Biochemist: The target is a 4-oxalocrotonate tautomerase-like domain-containing protein from Bacillota.

Target sequence: MPIIHVTVTKKLPADVKADLMEYFAEQICANTSTLSKNIYVYIHEMEKENVRKLAPTVLIDWTMMPDRTDDAKKPIMAAMTDKLAEVCGEEYRQEIVIIFNDIPLAGAMLGGETRSENPSK

Starting antibody Fv, numbered sequentially along each chain: VH: EVKLEESGGGLVQPGGSMKLSCVASGFDFNRYGMNWVRQSPEKGLEWVAEILRNSKPPGTHYAESVKGRFTISRDDSKSSVYLQMNNLRPEDTGIYYCTRKRFDYLDYWGQGTLVTVSA VL: DIVLTQSPASLAVSLGQRATISCRASESLSDFNVNVLNWFQQKPGQPPKLLIYSVSDLASGVPARFSGSGSGTDFSLNIHPMEEDDIAMYFCQQYLNDRWTFGGGTKLEIK

Predicted structure:
Amino acid sequence: MPIIHVTVTKKLPADVKADLMEYFAEQICANTSTLSKNIYVYIHEMEKENVRKLAPTVLIDWTMMPDRTDDAKKPIMAAMTDKLAEVCGEEYRQEIVIIFNDIPLAGAMLGGETRSENPSK
Amino acid sequence: EVKLEESGGGLVQPGGSMKLSCVASGFDFNRYGMNWVRQSPEKGLEWVAEILRNSKPPGTHYAESVKGRFTISRDDSKSSVYLQMNNLRPEDTGIYYCTRKRFDYLDYWGQGTLVTVSA
Amino acid sequence: DIVLTQSPASLAVSLGQRATISCRASESLSDFNVNVLNWFQQKPGQPPKLLIYSVSDLASGVPARFSGSGSGTDFSLNIHPMEEDDIAMYFCQQYLNDRWTFGGGTKLEIK
Repeated sequence: MPIIHVTVTKKLPADVKADLMEYFAEQICANTSTLSKNIYVYIHEMEKENVRKLAPTVLIDWTMMPDRTDDAKKPIMAAMTDKLAEVCGEEYRQEIVIIFNDIPLAGAMLGGETRSENPSK
Repeated sequence: EVKLEESGGGLVQPGGSMKLSCVASGFDFNRYGMNWVRQSPEKGLEWVAEILRNSKPPGTHYAESVKGRFTISRDDSKSSVYLQMNNLRPEDTGIYYCTRKRFDYLDYWGQGTLVTVSA
Repeated sequence: DIVLTQSPASLAVSLGQRATISCRASESLSDFNVNVLNWFQQKPGQPPKLLIYSVSDLASGVPARFSGSGSGTDFSLNIHPMEEDDIAMYFCQQYLNDRWTFGGGTKLEIK
């Protein structure tokens, strides 16, 4: 269950945001065996008064449970970076930060059961 | 318009080798995983192999029945996917389809190429 | 490997009536409550065509008279009302743990 939080300090059109969320899910599915409906993507647009002056234009927090994707995370992050530079402007490339977080199966819960307690139904 | 065109099928004796090709057009080939699926009257549709995107080397997966004998590969500069088939058996006979993976489903298929393995 | 068993193998349905095709998996297809079970239509001399993905989502251009349902091990495809254009073979297909498998197929005809 990949969870992607995209925090942006630049306003983006609604159709551009929809395309970004779809593209990120496509990149995960193209490089892994992750099921599409297990991919959650959120975009958070920040007002300038809520951001410290030196914060990056885009911050992505990507959380995922361990699987065979370690070799795939770099190509996915590179594709996310390229797409964000395309939609935000190439001048913002050095302000696109992606943090990848691995979590154990016991660290994810759905409906009161961990992934360890309910690995499949 | 998305198009996938398979080629390279034909008649081959058991124990022989054959290489199938699939040329893609009408989409950004580099963004998609690709699959081979075969069909015969006896077994119906049977997945053969998968090649994922943009790892070096790309991730690959095989049906147990073909593992060790078949190799899937891709050439992104030619928008092409290949299936090298070695030590062919009569049960490998069928129509071989090239198909595109989008998310977790196979959305476009070629017309297929016939492979006949006859003793 | 997960085995998909379709039933019936052959079905004849009168125009305007409901056709129901079942697909049973040898083990649960759920991954954290998400199921991927797809349906394909195949007419003679043609490749399979994607009809339904992710259990119940219609592929582009597929008429609303097609619907899918199910979870875990039991899934079904419904066609209502049955039309002549729906005469075809129908296959279910799963994707889990890096592996794709297909059902044996169901032949659908007009009664």

Structural biologist: All structures and binding effects here are inferred by computation rather than observed.

Biochemist: What happens with heavy F103L and light N33D?

Structural biologist: The pair is expected to hurt badly, and no reliable pose emerges. Heavy F103, in CDR-H3, originally rests against target E22, A25, E26, C29 and S36, while light N33 touches target L110. Leucine may cover that helical surface poorly, but either mutation could be responsible.

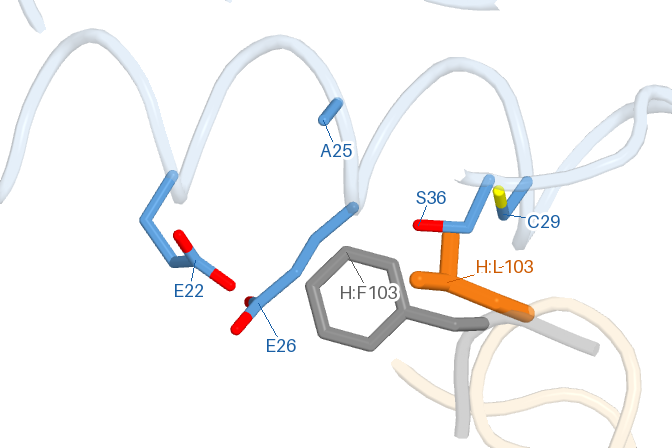
Heavy F103L overlaid on the earlier pose near target E22, E26 and C29, with the old side chain gray, the new one orange and target residues blue. Here and below, any dashes link polar atoms that lie close in one sampled model; a bond that most other predictions lack is treated as absent in the text.

Biochemist: And light D31Y with light D98E?

Structural biologist: These are predicted to boost binding, and the variant becomes the current lead. In CDR-L1, light Y31 trades a salt bridge to target R115 for packing and hydrogen bonding there, adds a hydrogen bond to target D67, and keeps its contacts with target L35 and N38. In CDR-L3, the longer light E98 loses its predecessor's salt bridge to target R68 and hydrogen bond to S33, but bonds to target T69, despite the like charge of D70 nearby. Their contributions can't be separated.

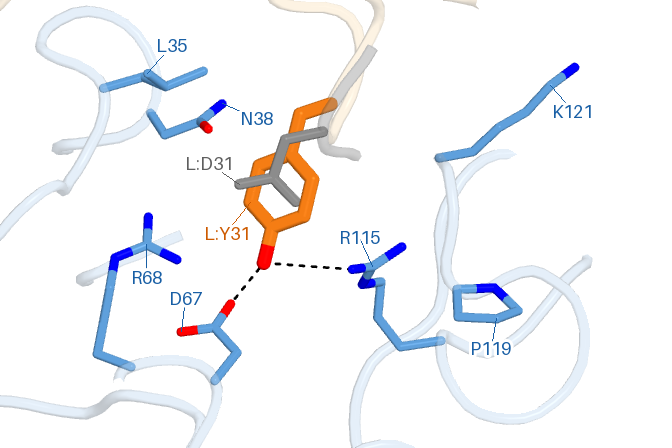
Light D31Y with target L35, N38, D67 and R115.

Biochemist: What about light L29I and light F32E?

Structural biologist: The modelled interaction gets stronger, so both carry forward into the current lead. Light 29 makes no lasting target contact either way. Light E32 still packs against target M1, L110 and R115, loses M65, and adds a salt bridge to R115 and a hydrogen bond to the M1 backbone. Restoring an acidic partner for that arginine plausibly helps. Light Y31 meanwhile gives up its bond to target D67 and settles against S120 and K121.

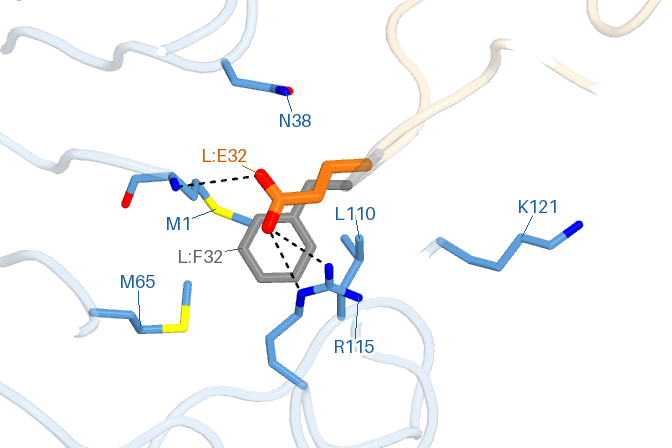
Light F32E with target M1, L110, R115 and K121.

Biochemist: How do heavy D104H and light E32L fare?

Structural biologist: They are predicted to diminish binding sharply, leaving the pose uncertain. In the current lead, heavy D104 hydrogen-bonds to the target S36 backbone and light E32 pairs with target R115. Both carboxylates disappear. Since phenylalanine was tolerated at light 32, lost charge there may not be the whole explanation.

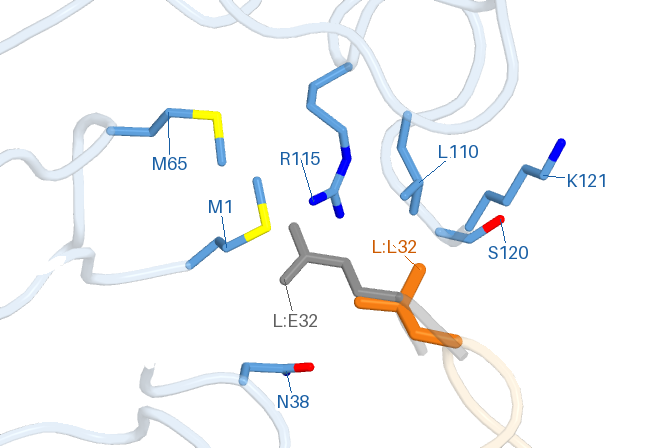
Light E32L with target M1, N38, L110 and R115.

Biochemist: Heavy S55L together with light L96P?

Structural biologist: The modelled interaction gets much weaker. Both original residues only graze the target. Heavy L55 now contacts target P75 and light P96 contacts target L35, but light Y95 loses its hydrogen bond to target S33. Proline restricts the backbone and may disturb its neighbour in CDR-L3, though that is an inference.

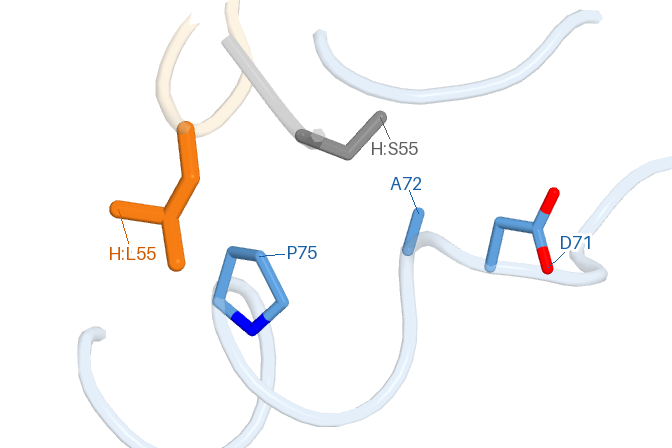
Heavy S55L with target D71, A72 and P75.

Biochemist: What do heavy F103S and light Y31V do?

Structural biologist: They are expected to hurt greatly, with no dependable pose. Both remove aromatic rings: heavy F103 from the helix around target C29, and light Y31 from target L35, S120 and K121. The smaller replacements probably leave those surfaces less covered.

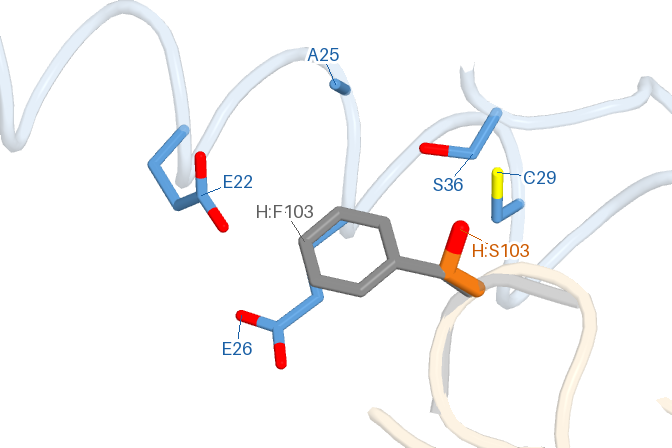
Heavy F103S overlaid on the earlier pose near target A25, E26, C29 and S36.

Biochemist: And heavy F103L with light Y31D?

Structural biologist: A steep drop in binding is predicted, and the placement is unresolved. Light 31 returns to its starting aspartate, giving up tyrosine's packing on target S120 and K121. The starting design accommodates that aspartate, so suspicion falls on heavy L103, although it would now share the loop's neighbourhood with other changes, including the acidic light E32.

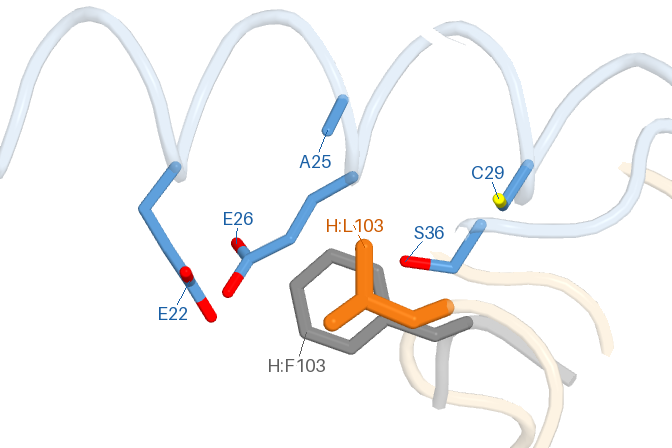
Heavy F103L with target E22, A25, E26, C29 and S36.

Biochemist: What about light S28A and light S30E?

Structural biologist: Predicted binding is essentially unchanged, and the current lead stays. Light S28 has no stable contact and light S30 only brushes target S120 and K121. Both replacements merely skim K121, so the new glutamate finds no salt bridge. Heavy R53 picks up a hydrogen bond to target Q27, without evident benefit.

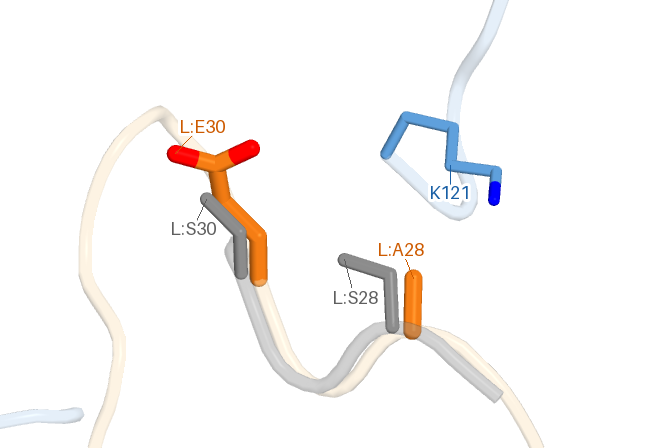
Light S30E and S28A with target K121.

Biochemist: How about heavy R31E, heavy P58S and light R99K?

Structural biologist: The trio is expected to help and is kept as the current lead. In CDR-H1, heavy E31 abandons arginine's packing on target Y23 and salt bridge to E26 for a hydrogen bond to Q27. In CDR-H2, heavy S58 offers target D71 a hydroxyl where proline made no lasting contact. Nearby, heavy R53 bonds to the target P75 backbone and heavy N54 meets target D71 and A72. Light 99 stays off the interface. Broader CDR-H2 engagement may explain the gain, but no mutation is isolated.

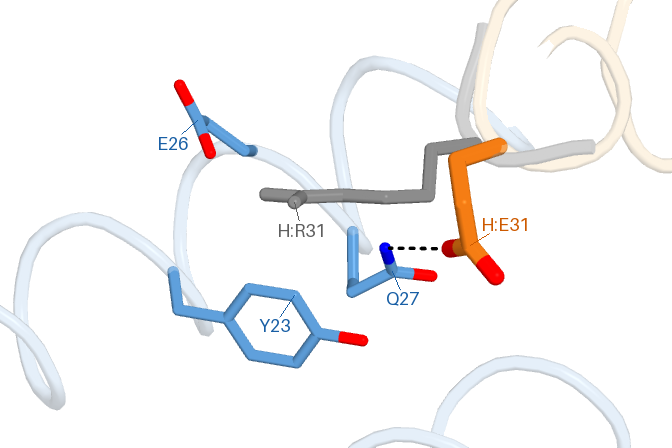
Heavy R31E with target Y23, E26 and Q27.

Biochemist: And heavy K101R, heavy F103Y and light E32I?

Structural biologist: The modelled interaction becomes far weaker. Heavy K101 hydrogen-bonds to the backbone of target C29 and T32, whereas arginine hardly engages them, perhaps because its broad tip fits poorly. Light I32 loses the salt bridge to target R115 and the contacts with M1 and K121. Heavy Y103 keeps most of the ring packing and adds hydrogen bonds to target E22 and E26, so tyrosine itself may not be at fault.

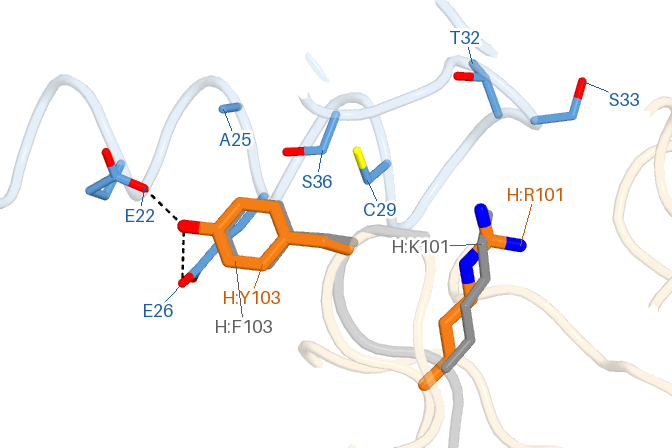
Heavy F103Y and K101R with target E22, E26, C29 and T32.

Biochemist: What comes of heavy R102N with heavy D104T?

Structural biologist: They are predicted to diminish binding severely, and no trustworthy pose remains. Heavy R102 normally forms a salt bridge with target E26, and heavy D104 bonds to the target S36 backbone. Shorter, neutral asparagine cannot supply that charge pair, and threonine may not reproduce aspartate's bond.

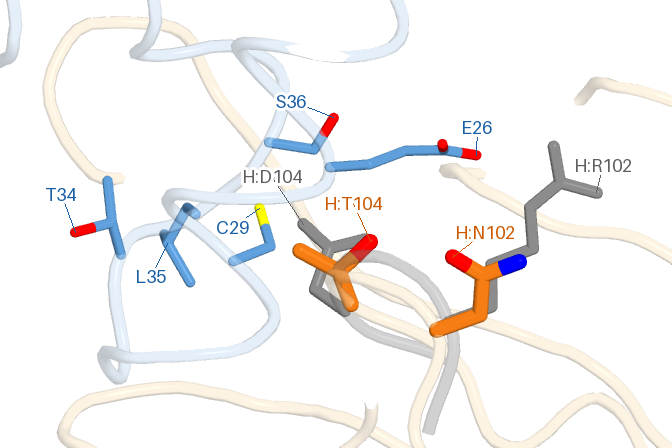
Heavy D104T and R102N overlaid on the earlier pose near target E26, L35 and S36.

Biochemist: Heavy F103E and light Y95Q?

Structural biologist: These are expected to hurt heavily, with the pose unsettled. Glutamate would put negative charge beside target E22 and E26, where a ring sat. Glutamine removes the light Y95 ring, which lies against target S33 and L35 while the residue hydrogen-bonds to S33. Either change could be costly.

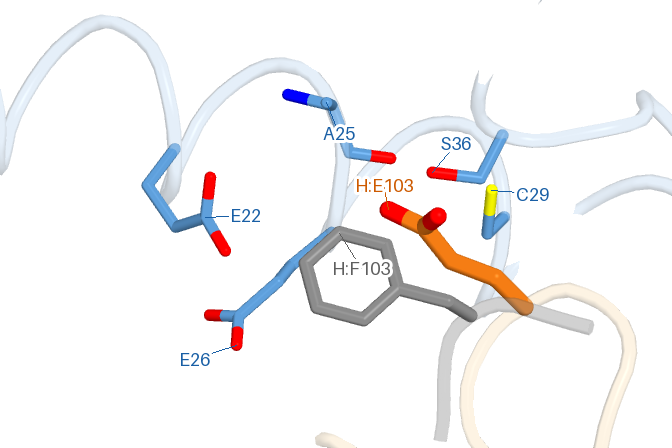
Heavy F103E overlaid on the earlier pose near target E22, E26 and C29.

Biochemist: What about heavy S58P with light Y95D?

Structural biologist: The modelled interaction weakens drastically and has no clear geometry. Proline removes the hydroxyl that bonds to target D71, but earlier leads dock with proline there. That points toward light D95, probably too short and polar to replace tyrosine against target S33 and L35.

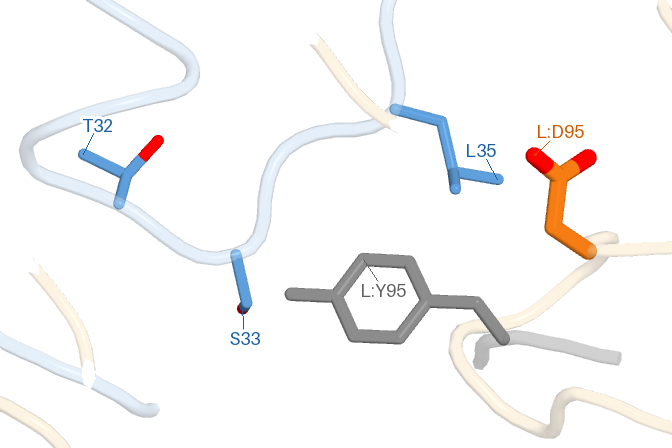
Light Y95D with target T32, S33 and L35.

Biochemist: And heavy G33A, heavy L52Y and light E98D?

Structural biologist: They are expected to make little difference, so the current lead is retained. Heavy A33 packs against target A30, which glycine only grazed. Heavy Y52 keeps leucine's contacts with target N31 and T32 and bonds to the S33 backbone. Light D98 also bonds to target S33, which glutamate by now scarcely reaches. However, heavy R53 and N54 lose packing on target N31, and heavy R53 loses its bond to target P75, possibly cancelling the gains.

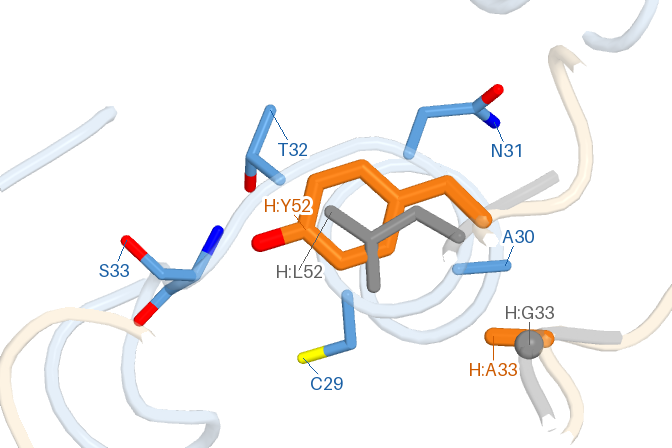
Heavy L52Y and G33A with target A30, N31, T32 and S33.

Biochemist: How do heavy F103T and light S54T turn out?

Structural biologist: They are predicted to diminish binding greatly. Heavy T103 still touches target C29 and S36 but no longer E22, A25 or E26. In CDR-L2, light T54 contacts target K37 just as serine does. Lost helix coverage is the likelier cause, though light Y31 also slips off target K121.

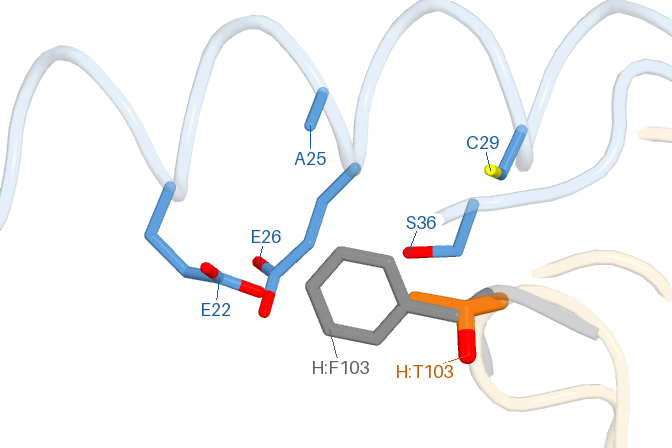
Heavy F103T with target E22, A25, E26, C29 and S36.

Biochemist: What about heavy R53S and light V34Y?

Structural biologist: The pair is expected to hurt, though less severely. Heavy S53 retains its packing and backbone bond with target A30 but lacks arginine's reach to Q27, N31 and P75. Heavy E31 also loses its bond to target Q27. Light Y34 stays on target L35 and K37, exchanging N38 packing for a hydrogen bond to S36. Shortening heavy 53 may matter most, but the effects are entangled.

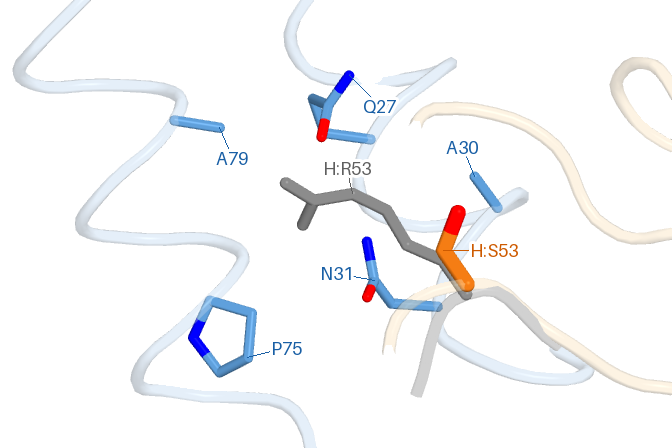
Heavy R53S with target Q27, A30, N31 and P75.

Biochemist: Which design is best overall?

Structural biologist: The current lead, with heavy R31E and P58S and light L29I, D31Y, F32E, D98E and R99K. It is predicted to bind far better than the start, with a confidently modelled interface.

Its sequence: VH: EVKLEESGGGLVQPGGSMKLSCVASGFDFNEYGMNWVRQSPEKGLEWVAEILRNSKPSGTHYAESVKGRFTISRDDSKSSVYLQMNNLRPEDTGIYYCTRKRFDYLDYWGQGTLVTVSA VL: DIVLTQSPASLAVSLGQRATISCRASESISYENVNVLNWFQQKPGQPPKLLIYSVSDLASGVPARFSGSGSGTDFSLNIHPMEEDDIAMYFCQQYLNEKWTFGGGTKLEIK

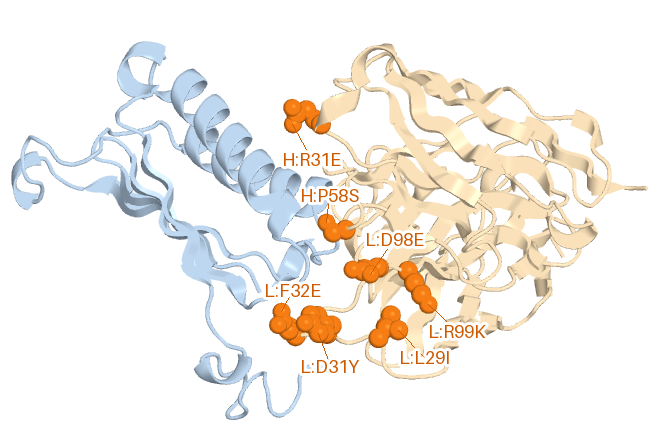
The whole final complex, with the target pale blue, the binder pale orange and side chains differing from the start as orange spheres.

Biochemist: So what does this target want from a binder?

Structural biologist: The predictions favor a CDR-H3 with lysine at heavy 101 for the target C29 and T32 backbone, arginine at heavy 102 for target E26, phenylalanine at heavy 103 across the helix, and aspartate at heavy 104 for target S36. They favor tyrosines at light 31 and 95 around target L35, and glutamate at light 32 facing target R115. Long heavy R53 and polar heavy E31 and S58 extend the interface to target Q27, P75 and D71.

They disfavor smaller or acidic residues at heavy 103, losing the light Y95 ring, neutralizing the CDR-H3 charges, and possibly proline at light 96. Because mutations come in groups, each preference is an inference, and an added contact alone does not guarantee stronger predicted binding.